Shaping a nanobody against the Tlp homolog from Eubacteriales

A methionine stands out on the helical face of protein Tlp homolog, from Eubacteriales. Its flexible, greasy side chain lies among a few other apolar residues on a surface otherwise rich in charges and amides. The binder is a 117-residue nanobody, and all its structures and outcomes here come from computation, with nothing measured.

Target sequence: MDINMKQTKNPDNRVAEEERVKTKINKTMHNAEVANEILEKTNDDLLKKRLIEKNSRRQDAVRKMKEEIDEDKT

Starting nanobody: QVQLQESGGGLVQPGGSLRLSCAASGSVDDFNAVGWYRQAPGKQREPVAISGVLGPGEYAEPVKGRFTISRDNAQNKVYLQMNSLKPEDTAVYYCWLRNFFFGTESWGQGTQVTVSS

This is the structural model for those sequences.
């Protein structure tokens, strides 16, 4: 009755974890690109401020994720 | 706001080499595009070499195979190795950085490169 045991997937290893973090980085950067495209096209100052603030948080998040990958390699 | 300072320009003979350096007051990580532009007398500033956030560096056609951009993120430096220099490479060379998330740009003051016999 153990064939339904869940631990059949590769456990978290350095390569799989690094790829998951890289995927999060790419998605975050894509969202920042979309925000920049909107910033270029809009005249709404409140929207601009909100998108700039979101992109500031995105930059900080990507920087931390990048540092985590680099630390693991040293 | 990142501040940029170029060095390494000078007078060099045709066929010679120079290495330009750019010191940044802030991070030159993979999330900032960095590059080099140049402005020759009587011409508009033009891109020379750009190391983007993602993907390989891009080079203006006249410098492909002769110039190489690189960066040292640990020291916040950007470099341009210029080989096989020609008189038409004579220009003021500017270091450039653009933040990917905000599109803000920073420019250096420029360093003169003169290629003449």
């Amino acid at each position: 009755m153990d064939i339904n045991m869940k631990q059949t997937k590769n456990p978290d290893n350095r390569v799989a974890e690094e790829e998951r973090v890289k995927t999060k980085i790419n998605k975050t950067m894509h969202n920042a690109e979309v925000a920049n495209e909107i910033l270029e096209k809009t005249n709404d100052d409140l929207l601009k401020k909100r998108l700039i603030e979101k992109n500031s948080r995105r930059q900080d998040a990507v920087r931390k994720m990048k540092e985590e990958i680099d630390e693991d390699k040293t | 706001q990142v501040q940029l300072q170029e060095s390494g320009g000078g007078l060099v003979q045709p066929g010679g080499s120079l290495r330009l350096s750019c010191a940044a007051s802030g991070s030159v990580d993979d999330f900032n595009a960095v590059g080099w532009y140049r402005q020759a007398p009587g011409k508009q500033r033009e891109p020379v070499a750009i190391s983007g956030v993602l993907g390989p560096g891009e080079y203006a056609e006249p410098v492909k195979g002769r110039f190489t951009i690189s960066r040292d993120n640990a020291q916040n430096k950007v470099y341009l190795q210029m080989n096989s220099l020609k008189p038409e490479d004579t220009a003021v060379y500017y270091c450039w950085l653009r933040n990917f998330f905000f599109g803000t740009e920073s420019w250096g003051q420029g360093t003169q490169v003169t290629v003449s016999s």

Numbering runs sequentially along each chain, without an antibody scheme. Edits are always in the nanobody, and each variant is built on and compared with the best design so far, the reference. That is initially the starting nanobody, which has no reliable placement on the target.

With F31I/F102P, in CDR1 and CDR3 respectively, the modelled interface deteriorates. Two aromatic rings give way to smaller side chains, but neither design docks convincingly, so there are no contacts to explain the decline. The edits are dropped.

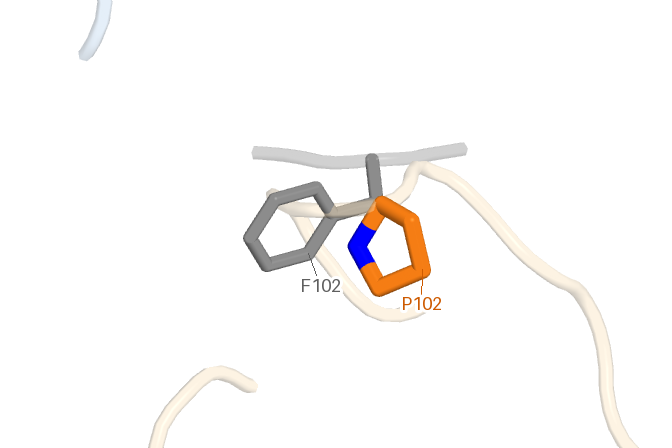
F102P, with the old binder overlaid on the new pose and no target residue near enough to draw; close-ups show old side chains in gray, new ones in orange and target residues in blue. Here and below, any dashes link polar atoms that lie close in one sampled model; a bond that most other predictions lack is treated as absent in the text.

F100Y/F101S leaves predicted binding about the same. The edits make the CDR3 loop more polar, yet its position on the target stays uncertain, so this says little about either residue. The reference stays.

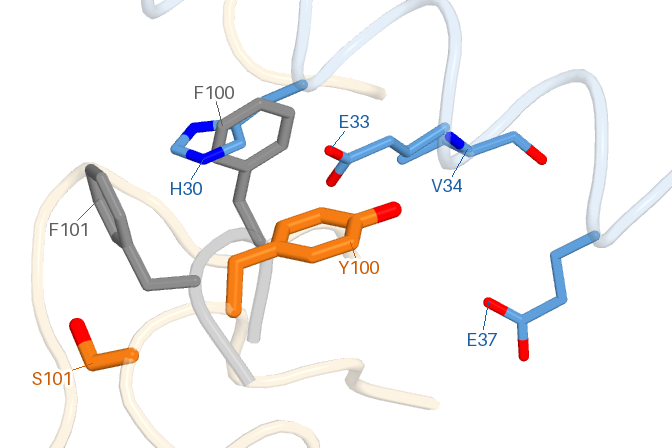
F100Y/F101S near target H30, E33, V34 and E37, with the old binder overlaid on the new pose.

G57P/F100V is expected to enhance affinity. A credible pose now emerges, with V100 in CDR3 resting against target M29 and E33 and making a backbone hydrogen bond to target N36. P57 in CDR2 has no consistent partner. A compact valine may fit this spot better than a ring, or proline may stiffen CDR2; the pair cannot separate these ideas. This becomes the reference.

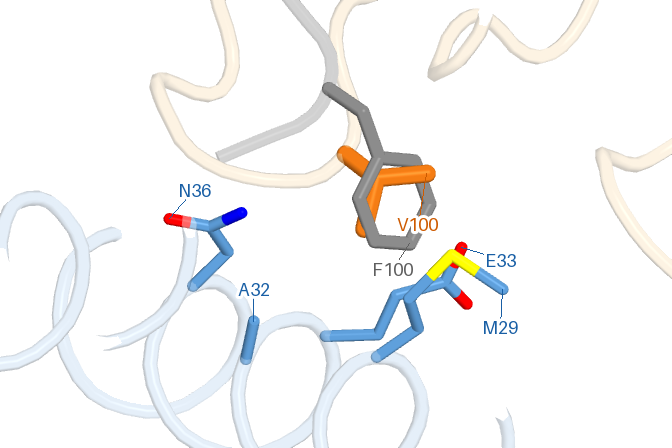
F100V with target M29, A32, E33 and N36.

V53L/F102A is predicted to strengthen binding greatly. In CDR2, L53 lies against target M29 just as valine did. In CDR3, F102 lay on target S56 and Q59, whereas alanine only grazes Q59. Other contacts shift too: binder L54 moves from target N26 to K22 and I25, binder F31 moves from target K66 to R63, and binder D29 loses a hydrogen bond to target Q59. The gain may come from this reseating of the loops. Both edits are kept.

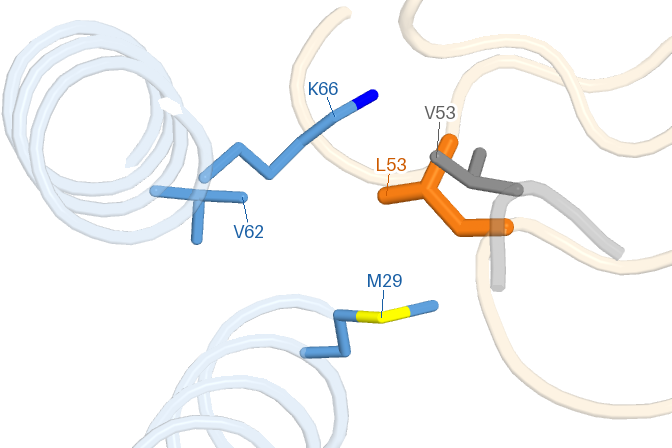
V53L with target M29, V62 and K66, the old binder overlaid on the new pose.

The modelled interface deteriorates sharply with D30P/R98P. D30 in CDR1 only brushed target K66, but R98 in CDR3 formed a salt bridge with target E33, and the variant has no dependable pose. Losing that charge pair is a plausible cause, though either proline could also distort its loop. Neither is kept.

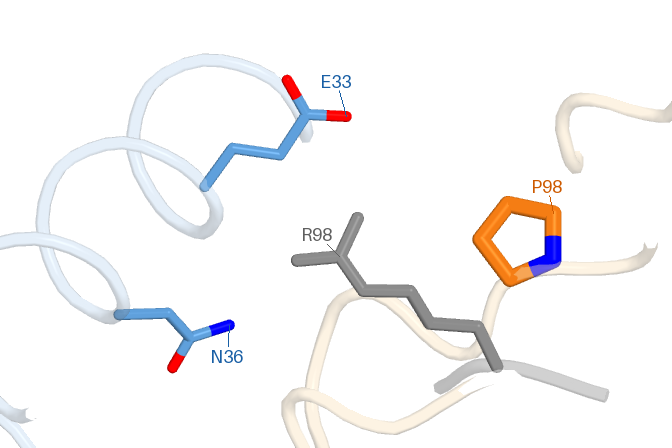
R98P with target E33 and N36.

L53I/F101S is predicted to be very damaging. Binder L53 sat on target M29, while F101 spread across target T28, M29, A32, R58, Q59 and V62. After the edits, the nanobody no longer settles in a clear position. Serine is too small and polar to replace a ring on that patch, which makes it the likelier culprit, although the branching of isoleucine may matter too. The reference stands.

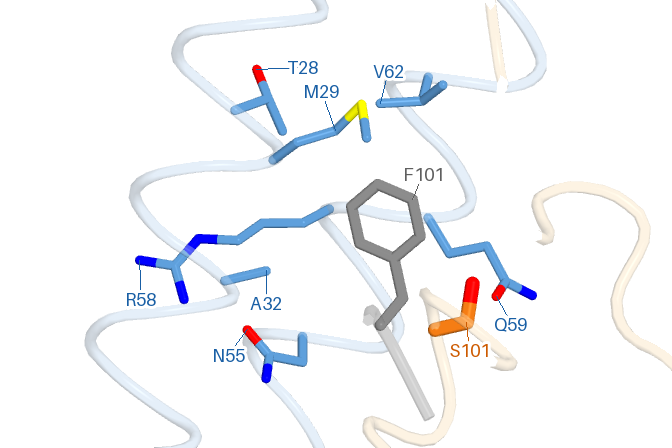
F101S with target T28, M29, A32, R58, Q59 and V62, the variant overlaid on the earlier pose.

R98Y/F101S is expected to reduce affinity severely. Again no trustworthy pose remains. Tyrosine cannot supply the positive charge that paired with target E33, and serine gives up the broad packing of binder F101. Either loss might be enough, and the variant is set aside.

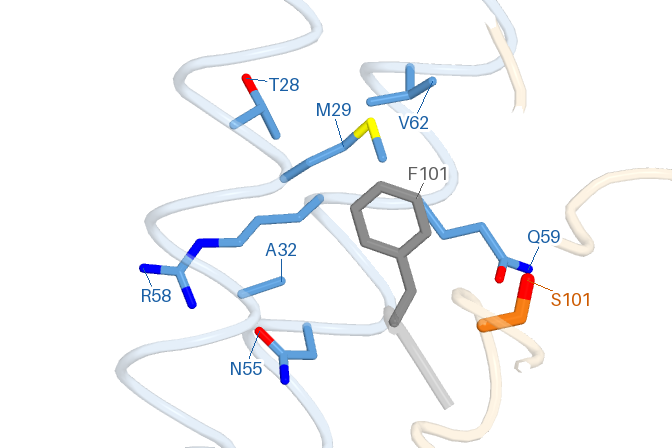
F101S amid target M29, A32, N55, R58, Q59 and V62, the variant overlaid on the earlier pose.

With L54F/G55Q in CDR2, the modelled interface improves. F54 keeps leucine's contacts with target K22 and I25 and also reaches K66; the long carbon stems of lysines make good partners for a ring. Q55 skims target N26, where glycine had no lasting contact. Binder D29 and D30 gain salt bridges to target R63 and K66, respectively. These gains apparently outweigh D30's new proximity to the like-charged target D70 and L53's loosened hold on target M29. The pair is carried forward.

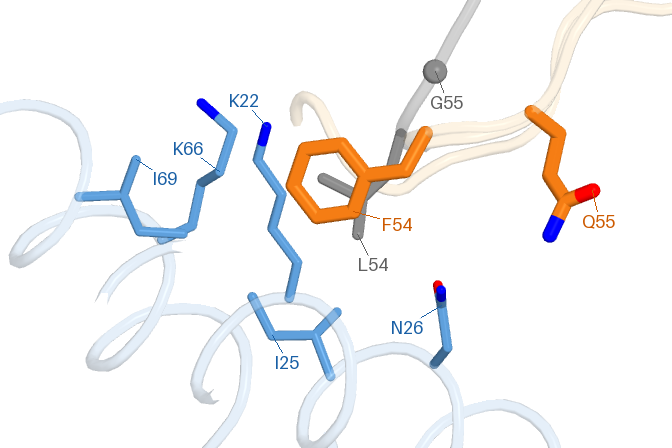
L54F/G55Q with target K22, I25, N26, K66 and I69.

V28L/N32E in CDR1 is predicted to weaken binding markedly. Neither original residue engaged the target consistently, and L28 still does not, but E32 now presses on target M29. Binder D29 trades its salt bridge with target R63 for a backbone hydrogen bond to K66, while binder D30 switches from K66 to R63. A carboxylate against methionine is a poor match and may be displacing the loop. The reference is unchanged.

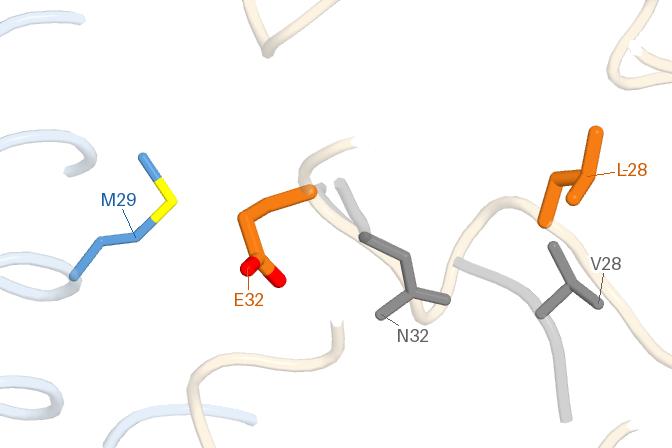
V28L/N32E with target M29.

L53K/F54Y is predicted to be tolerated, with no real gain. Binder L53 had only glancing contacts with target I25, N26, M29 and K66, and K53 now lies along K66. Y54 retains target K22 and I25, gives up K66 and adds a backbone hydrogen bond to N26. Binder F31 shifts from target Q59 toward I25 and K66, and binder N99 loses its hydrogen bond to Q59. The exchanges seem to balance, and the edits are not adopted.

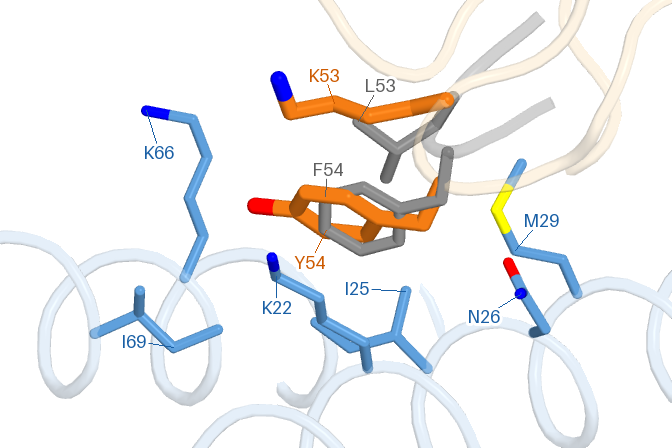
L53K/F54Y with target K22, I25, N26, M29, K66 and I69.

D30E/F54V is expected to reduce affinity. The longer E30 pairs with target R63 instead of K66, while binder D29 loses its own bridge to R63 and binder F31 comes off target M29. V54 still meets target K22, I25 and K66, though presumably with less surface than a ring. Either the disturbed charge pairing or the thinner packing could be responsible. Both edits are discarded.

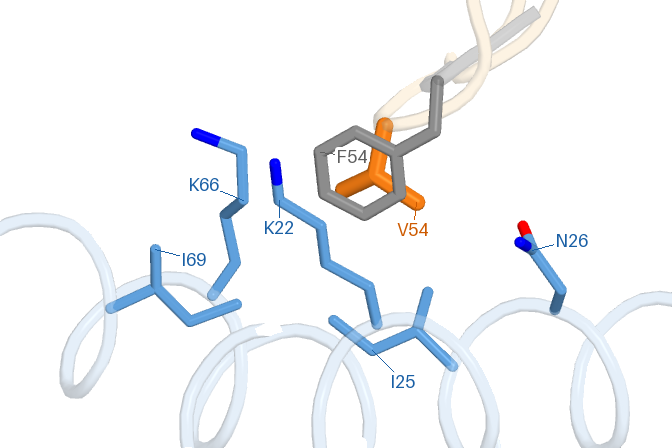
F54V with target K22, I25, N26, K66 and I69.

D30Y/F101K is predicted to be highly damaging. The nanobody adopts a different pose, with Y30 against target I52 and K101 in a salt bridge with target E40. These replace D30's bridge to target K66 and F101's packing around target M29 and V62. Lysine probably suits that largely apolar patch poorly, and the new contacts evidently do not compensate. The reference holds.

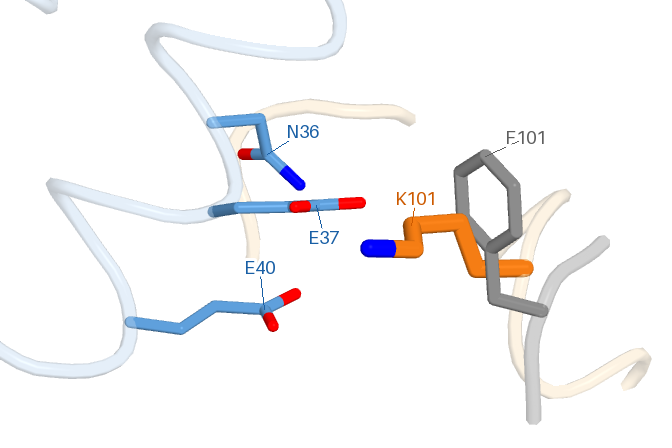
F101K with target N36, E37 and E40, the old binder overlaid on the new pose.

For L53F/R98V, the modelled interface deteriorates substantially. F53 packs on target I25, M29 and K66, which leucine only brushed, but V98 loses the salt bridge to target E33 and finds no other partner. Binder F31 also leaves target M29, and binder F54 leaves K66. The missing charge is a likely cost, and the extra ring may crowd its neighbours. The variant is dropped.

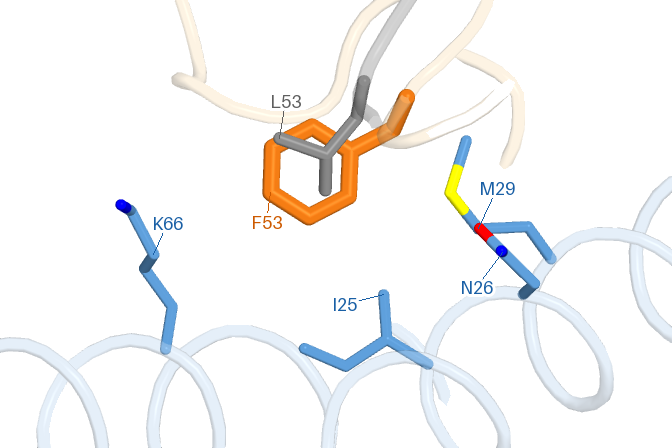
L53F with target I25, N26, M29 and K66.

N99S/F101Y in CDR3 is predicted to weaken binding drastically. Binder N99 was hydrogen bonded to target Q59 and F101 covered the patch beside it, but the variant has no well-defined pose. Since the N99 bond vanished without overall cost in L53K/F54Y, suspicion falls on tyrosine, whose hydroxyl may lack room or a partner. That remains an inference, and neither edit is retained.

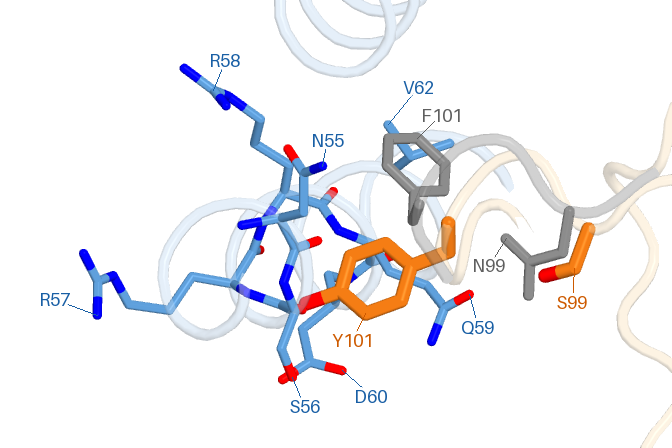
N99S/F101Y with target N55, R58, Q59 and V62, the variant overlaid on the earlier pose.

V28L/G52R is predicted to be advantageous. Neither position, in CDR1 or CDR2, contacts the target consistently before or after, so the effect appears indirect. Binder F31 gains target I25 and K66 while leaving Q59, and binder L53 settles on K66. Binder N99 loses its bond to target Q59, and V100 its contact with target A32. The contacts do not say which edit helps, but V28L's presence here points to N32E as the earlier liability. This is the new reference.

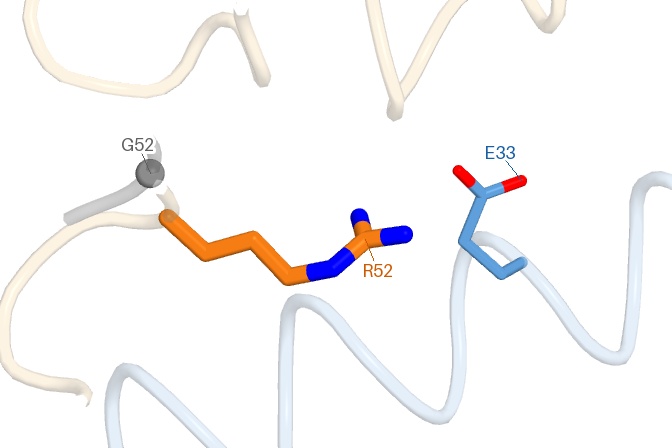
G52R with target E33.

D30K/R98K is expected to reduce affinity steeply. Neither lysine holds a target contact, so the bridges from binder D30 to target K66 and from binder R98 to target E33 both disappear. Binder R52 picks up E33, but F31 slips off target I25, M29 and V62. Reversing the charge beside K66 is probably unfavorable, and lysine may lack the reach and hydrogen-bonding geometry of arginine. The reference stays.

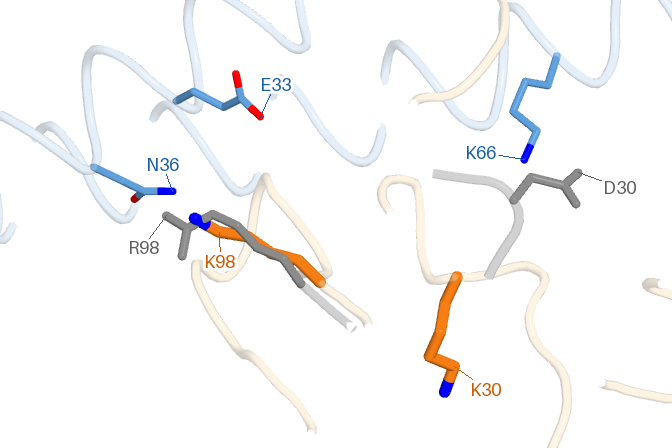
D30K/R98K with target E33, N36 and K66.

The best design overall is therefore the V28L/G52R variant, which carries V28L/G52R/V53L/L54F/G55Q/G57P/F100V/F102A. It has a confidently modelled interface and is predicted to bind far better than the start.

Final nanobody: QVQLQESGGGLVQPGGSLRLSCAASGSLDDFNAVGWYRQAPGKQREPVAISRLFQPPEYAEPVKGRFTISRDNAQNKVYLQMNSLKPEDTAVYYCWLRNVFAGTESWGQGTQVTVSS

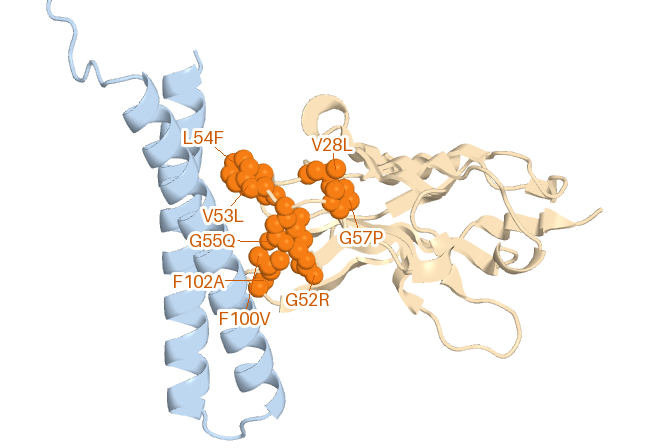
The final complex, with the target in pale blue, the binder in pale orange and side chains that differ from the start as orange spheres.

The predictions favor apolar side chains gathered around target M29, with matched charges at the edges. Binder F101 covers target M29, A32, R58, Q59 and V62, and F31 spans I25, M29, V62, R63 and K66. A compact V100 fits against M29 and E33, and the backbones of binder residues 100 and 101 hydrogen bond to target N36 and N55. An aromatic at binder position 54 suits the surface of target K22, I25, K66 and I69, with L53 on K66 and Q55 on N26 alongside. At the rim, the models prefer arginine at binder position 98 for target E33, and aspartates at 29 and 30 for target R63 and K66.

Because edits came in pairs, individual preferences remain inferences. Still, once a pose exists, every variant that replaces binder F101, R98 or D30 is predicted to fare worse, even with close substitutes such as tyrosine, lysine and glutamate, respectively. The predictions also argue against an acid at binder position 32, facing the methionine, and against adding bulk at the expense of those charge pairs.